A binder for this site on a bacterial carbonic anhydrase faces mixed chemistry, much of it carried on loops. A run of acidic residues lies near a basic stretch, with hydrophobic side chains and backbone groups also on offer, and one small protein surface has to accommodate them all.

Target sequence: MPEIIPVNFRSDILPEYRGTSVESLLEYHNLGRAIGTMPAPQMLIGMCMDSRKSLRIPNDFAFVLRTAGANMRDNEFRISYAIAVGGVRTIVLIAHTDCGMARLEQSREKFIEGLMGAAGWDESRAVKHFEESAPKFGMRDEVEFVLREAARLRAIYPRINVVPLLYRVEDDLLYQLKA

Starting minibinder, 94 residues: SIDFENLTPEEKEEKKEEVLRMLEVYLREYRDYRDQLRNNPGLSIQERIYLIEKMKAVVIRLKEALKALAYLVKGGKKTARKIFAALVKKYILN

Folding the sequences together gives this model.
């Protein structure tokens, strides 16, 4: 079972993150530490598009991809661009609690009816879209998923440091994860 | 969580300063959300819910920080509450 490690003090930051941009993110967001101007983005952040996430980062600190549940499926070109052109060597994946993708089946009817009512889709198209997409984006557990997604990205980009974190919407803090 | 009983006096003082700084940051954040809610009567129901949920999240962080402060100050919970009340007066009530 993965360990969820809070950051309430600077000393809580895991040794492997000390002196890296990951430490800077944790100190800035959790501990309110000011971060100086950076000449270039320090990381790529992949996180859910859910608007409840109030991640604090400076404008120039990171490339940001907003996805479904921090799932990076179909973003390979954008990730490769951040690495190759943007000079990024660290990817941070941020799962969050109460993620809609962890309860996707509970949204089936609303998804189908919403596309019909708001977007003009016929029912068969909306149903097919949900059925084909749900296995790709649904997850059982946010923490298990982000750990698995981090491992997947490490396999694709073996020299890139891929760091999974958890954002709890309940307290708006970042948490460290150890498999 | 931190084992507060095994901290040296120097470590306790350092962590106390961290907690006090975090309390100030959190109180300013709470005030900012409250002010957005108070000063924008045209907000949608969804926008109001968002701000209320953010304020609730700050309260959770404030409670945890206050618990930590109680272990870090000589007067315990009573002294921590007096310090917190002073910070609330400084950041929330003006």
């Amino acid at each position: 079972m993965p360990e969820i490690i809070p950051v309430n003090f600077r000393s809580d930051i895991l040794p492997e993150y000390r002196g890296t941009s990951v430490e800077s993110l944790l100190e800035y967001h959790n501990l309110g530490r000011a971060i100086g101007t950076m000449p270039a983005p320090q990381m790529l952040i992949g996180m859910c598009m859910d608007s409840r996430k109030s991640l604090r980062i400076p404008n120039d600190f990171a490339f940001v991809l907003r996805t479904a549940g921090a799932n990076m499926r179909d973003n390979e070109f954008r990730i490769s661009y951040a690495i190759a052109v943007g000079g990024v060597r660290t990817i941070v994946l941020i799962a969050h609690t109460d993620c809609g993708m962890a309860r996707l089946e509970q949204s089936r009817e609303k998804f189908i009816e919403g596309l019909m009512g708001a977007a003009g889709w016929d029912e068969s198209r909306a149903v097919k879209h949900f059925e084909e997409s749900a296995p790709k984006f649904g997850m059982r557990d946010e923490v298990e998923f982000v750990l698995r997604e981090a491992a997947r990205l490490r396999a694709i980009y073996p020299r890139i440091n891929v760091v999974p974190l958890l954002y709890r919407v309940e307290d708006d803090l970042l948490y460290q994860l150890k498999a | 969580s931190i084992d507060f009983e095994n901290l040296t006096p120097e470590e306790k003082e350092e962590k106390k300063e961290e907690v006090l700084r975090m309390l100030e940051v959190y109180l300013r954040e709470y005030r900012d959300y409250r002010d957005q809610l108070r000063n924008n009567p045209g907000l949608s129901i969804q926008e109001r819910i968002y701000l209320i949920e953010k304020m609730k999240a700050v309260v959770i962080r404030l409670k945890e920080a206050l618990k930590a402060l109680a272990y870090l100050v000589k007067g315990g919970k009573k002294t921590a509450r007096k310090i917190f009340a002073a910070l609330v007066k400084k950041y929330i009530l003006n």

All structures and outcomes here come from computational prediction, and none is a laboratory measurement.

In the starting model, binder I2 and the helix 1 residues K15, E18 and V19 gather around target F9, while binder M22 rests on target L31. From helix 2, K54, A57, I60 and R61 meet the target's acidic loop of E170, D171 and D172. Each mutant is built on and compared with the baseline, meaning the best design so far.

R61N, in helix 2, gives a much poorer predicted binder. The arginine forms a salt bridge with target D172, hydrogen-bonds to the backbone of D171 and lies against D171 and L173. With asparagine, the binder cannot be placed reliably on the target. The short, neutral amide probably lacks the reach and charge to engage this loop.

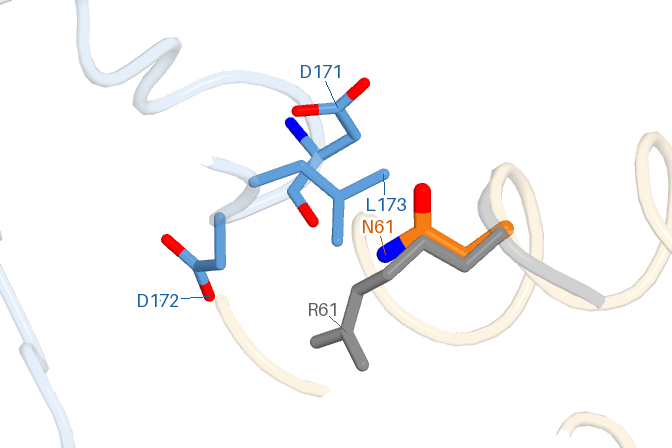
R61N laid onto the earlier design's pose, with the old side chain in gray, the new one in orange and target D171, D172 and L173 in blue. Each close-up shows one of several predicted models, with close polar atoms joined by dashes; the text follows the consensus of the predictions, so the two can differ.

Together, F4Y, V25F and Y50W make a better predicted binder. Neither F4, in a binder loop, nor V25, in helix 1, has a consistent target contact. Now Y4 grazes target F9, and F25 lies against target G32 and R56. In helix 2, position 50 trades a hydrogen bond to target S54 for one to the backbone of S51. Binder Y26 also gains a hydrogen bond to the backbone of target N30, as binder R21 loses one to that of L31. The added aromatic packing may help, but no single substitution can be credited. All three enter the baseline.

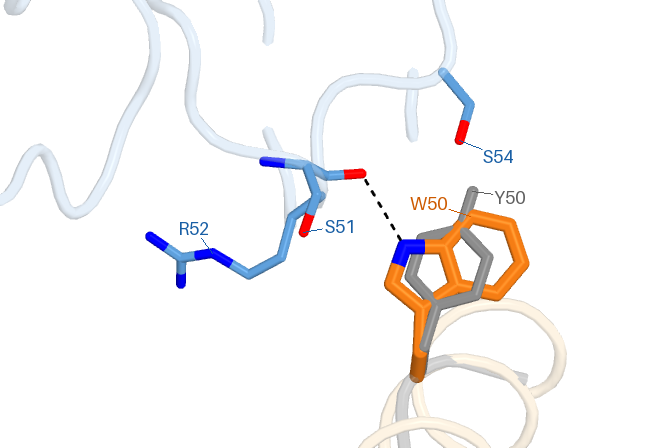
Y50W with target S51, R52 and S54.

The W50E mutant is a poorer predicted binder. Tryptophan's hydrogen bond to the backbone of target S51 gives way to a glancing contact. Elsewhere, binder K54 stops packing against target D172 and binder E29 comes close to that like charge, although binder E18 gains contact with target R10. Despite the basic target residues nearby, a carboxylate seems a poor substitute for a large, mostly nonpolar side chain.

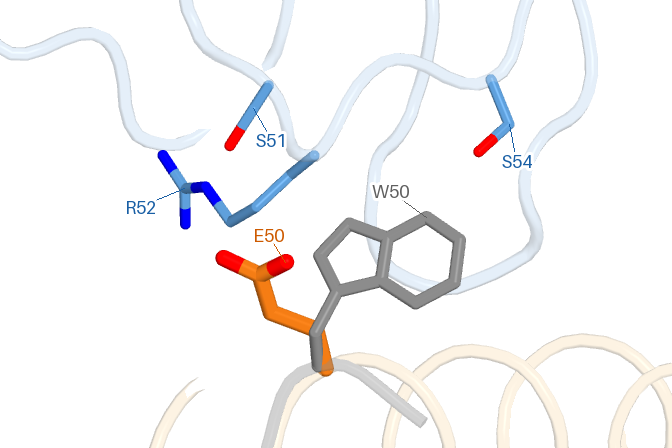
W50E beside target S51, R52 and S54.

E64R, in helix 2, yields a better predicted binder and is carried forward. The glutamate has no regular partner on the target, whereas arginine lies along target D171, forms a salt bridge with it and hydrogen-bonds to Y175. Binder I60 loses its contact with D171, and binder E18 gains one with target R10. The likely benefit is a long, positive side chain replacing a negative one beside the acidic loop.

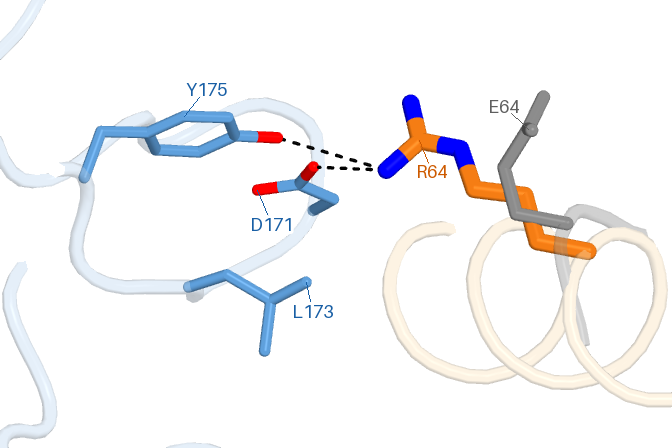
E64R with target D171, L173 and Y175.

With A57S, the design is neither a better nor a poorer predicted binder, so alanine stays. Alanine sits against target D171 and D172. Serine still touches D171 and adds hydrogen bonds to its backbone and to D172. These bonds may only repay the cost of stripping water from the hydroxyl and its partners.

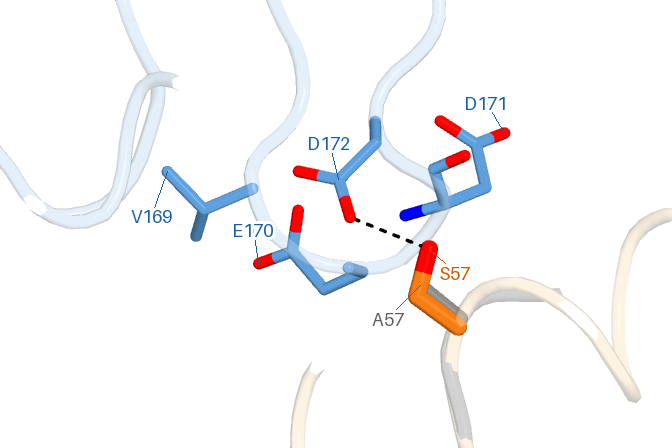
A57S facing target V169, E170, D171 and D172.

A68Q, further along helix 2, leaves predicted binding about the same and is not kept. Alanine only brushes target F9, while glutamine settles against the ring, as does binder L72. Meanwhile binder R64 loses its packing against target D171, so gains on one patch may be offset on another.

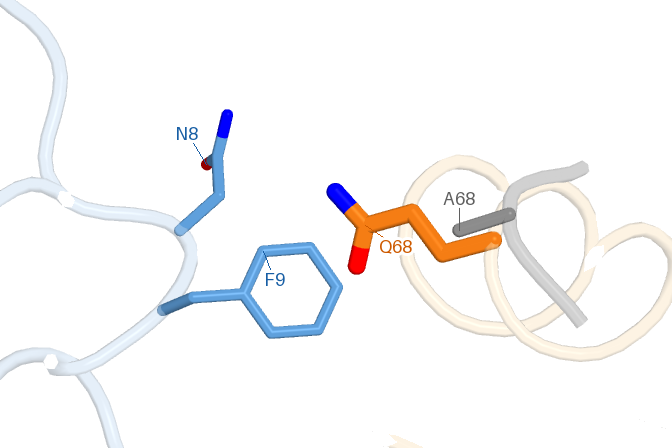
A68Q near target N8 and F9.

In helix 1, E18Q produces a poorer predicted binder. Glutamate lies against target F9 and R10 and hydrogen-bonds to the R10 backbone. Glutamine keeps the F9 contact but leaves R10, bonding to the backbone of target N8 instead. Since the side chains are nearly the same size, the result points to the carboxylate, which is suited to accepting a backbone hydrogen bond near a positive residue.

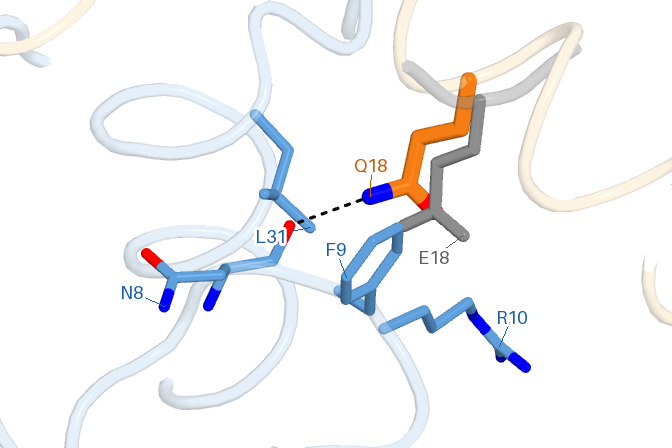
E18Q with target N8, F9, R10 and L31.

The A57Y mutant is a far poorer predicted binder. Tyrosine extends alanine's contacts with target D171 and D172 to V169 and E170, and binder R21 ends up near the like charge of target R33. Given that serine is tolerated, the probable trouble is size: a bulky ring where helix 2 closely approaches the loop may disturb the fit even while touching more of the target.

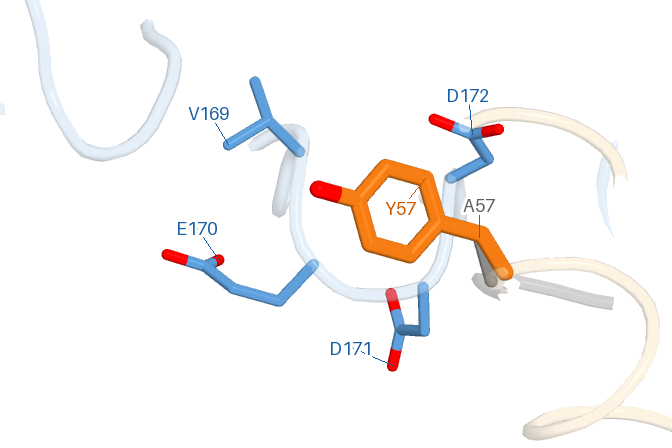
A57Y against target V169, E170, D171 and D172.

E18K makes the design a much poorer predicted binder. In place of glutamate's contacts with target F9 and R10, there is no dependable model of the complex to inspect. Lysine's amine cannot accept the backbone hydrogen bond, and it would plausibly be repelled by target R10 and R33. This fits the smaller loss seen with neutral glutamine.

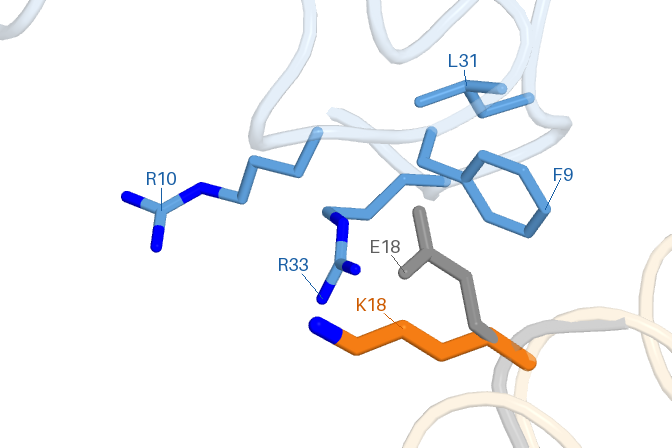
E18K with target F9, R10, L31 and R33.

Combining F25H, K54E and A57G results in a far poorer predicted binder, with no trustworthy bound arrangement. In the baseline, F25 covers target G32 and R56, and A57 meets D171 and D172. Binder K54 forms a salt bridge with target D172 and hydrogen-bonds to target S54 and the R52 backbone. Reversing that charge is a natural suspect, but glycine can destabilize a helix and histidine is less hydrophobic than phenylalanine. Their effects cannot be separated here.

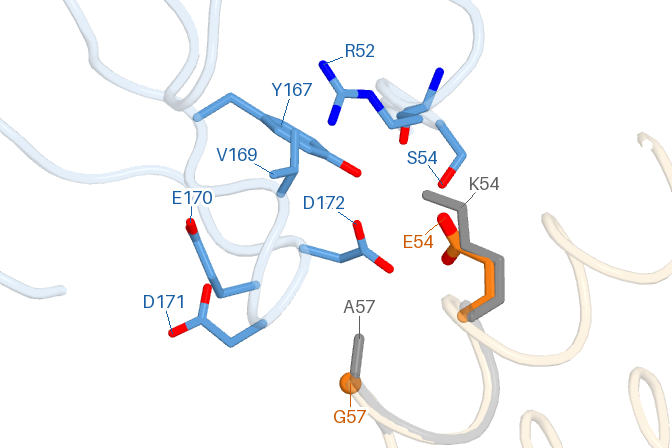
K54E and A57G laid onto the earlier design's pose, with target R52, S54, Y167, V169, E170, D171 and D172.

M22F, in helix 1, gives a poorer predicted binder. Methionine touches target N8 and L31, and phenylalanine keeps both while adding F9. However, binder E18 no longer lies against target R10, and the salt bridge from binder E29 to target R56 disappears. Binder R61 also moves away from the like charge of R56. The rigid ring may shift the binder in a way that flexible methionine does not.

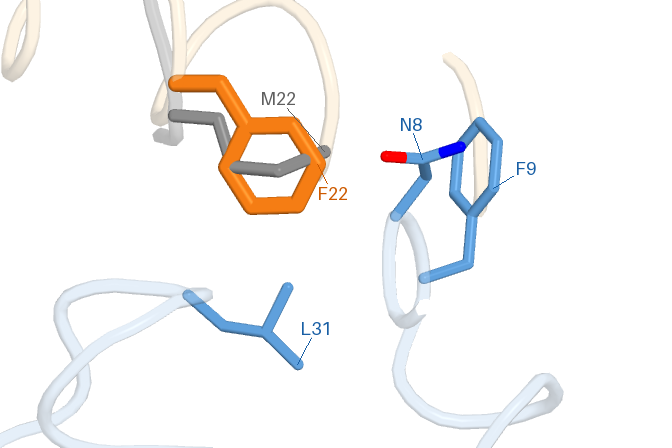
M22F beside target N8, F9 and L31.

M22K, at the same position, gives a better predicted binder and joins the baseline. Lysine preserves the packing against target L31 and replaces simple contact with N8 by a hydrogen bond to its backbone. Its flexible carbon chain appears to do methionine's job, while the terminal amine adds a donor that neither the methionine nor the phenylalanine side chain has.

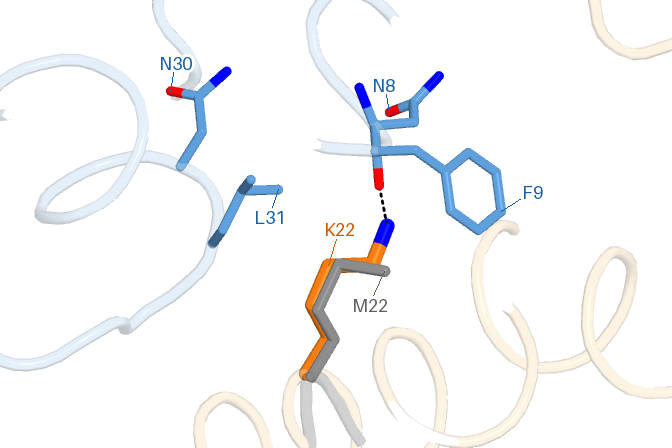
M22K with target N8, F9, N30 and L31.

A much poorer predicted binder results from E18W. Tryptophan rests on target L31, giving up glutamate's contacts with F9 and R10, including the backbone hydrogen bond. Binder R64 also loses its packing against target D171. Hydrophobic bulk apparently cannot stand in for the carboxylate.

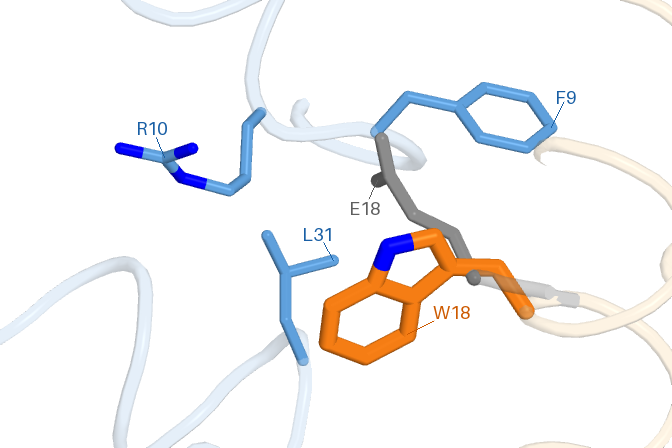
E18W near target F9, R10 and L31.

The W50L mutant is about as good a predicted binder as the baseline, which keeps its tryptophan. Leucine drops the hydrogen bond to the backbone of target S51 and leans on R52 instead. Taken with the glutamate result, this suggests that nonpolar surface matters more here than that particular bond.

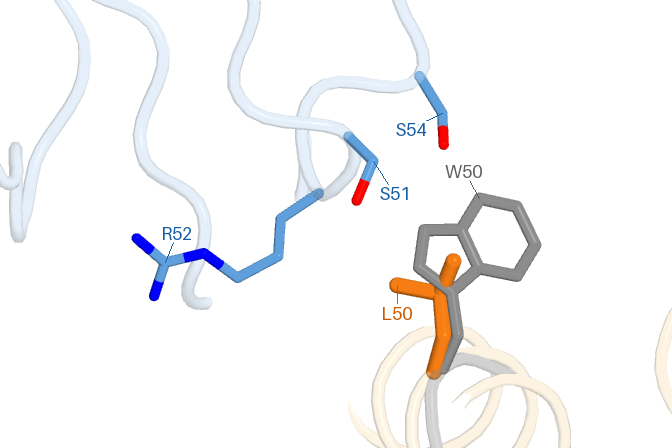
W50L with target S51, R52 and S54.

With R61H, the design is a far poorer predicted binder. Arginine hydrogen-bonds to the backbone of target D171 and lies against D171 and L173. Histidine keeps L173 but switches to D172, bonding to both its backbone and its side chain. Binder W50 loses its bond to target S51, and binder K54 loses its hold on target R52. New contacts do form, from binder Y26, E29 and K54 to target H29, R56 and S54 respectively. As with asparagine, a shorter, largely neutral side chain seems unable to support the same seating of helix 2.

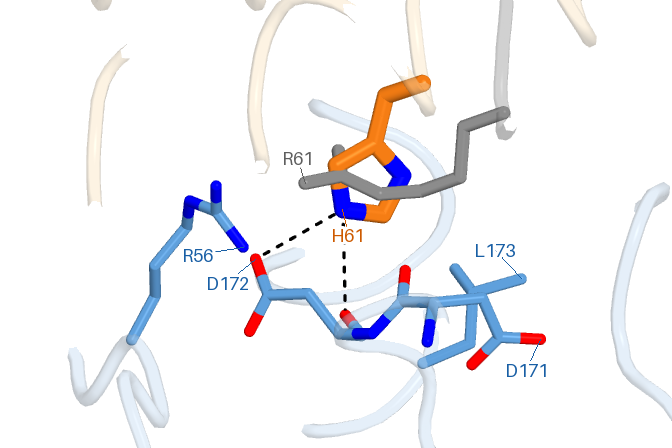
R61H with target R56, D171, D172 and L173.

The best design overall carries F4Y, M22K, V25F, Y50W and E64R. It is a far better predicted binder than the starting design, and its interface is modelled with confidence.

Final sequence: SIDYENLTPEEKEEKKEEVLRKLEFYLREYRDYRDQLRNNPGLSIQERIWLIEKMKAVVIRLKRALKALAYLVKGGKKTARKIFAALVKKYILN

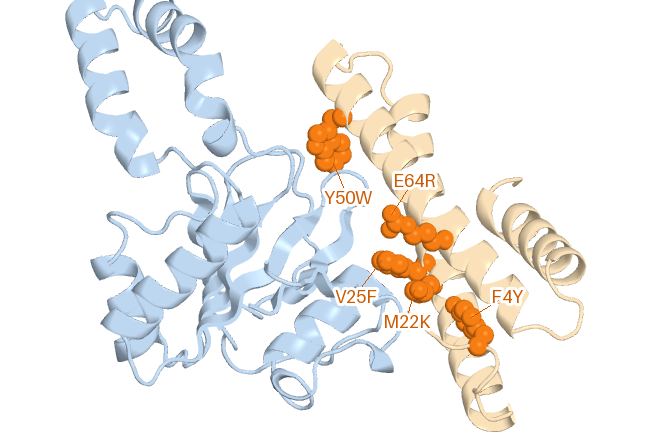
The whole final complex, with the target in pale blue, the binder in pale orange and the side chains that differ from the start as orange spheres.

Against this target, the predictions favor long, positive side chains on helix 2, facing the acidic loop. Binder R61 holds the backbone of target D171, R64 pairs with its side chain and reaches Y175, and K54 pairs with target D172, though K54 is never changed alone. Among them, position 57 is best kept small, as alanine or serine. Position 50 suits a sizeable nonpolar side chain such as tryptophan or leucine.

On helix 1, the predictions favor glutamate at 18 for target F9 and R10, and lysine at 22 to touch target L31 while bonding to the N8 backbone. Binder I2, K15 and V19 complete the cover around F9. Binder F25 lies over target G32 and R56, although its individual worth is untested.

The substitutions to avoid, by these predictions, are shorter residues at 61, loss of the carboxylate at 18, an acid at 50 and possibly at 54, and aromatic bulk at 22 or 57. Extra contacts alone do not ensure better predicted binding, particularly when they come at the expense of existing ones.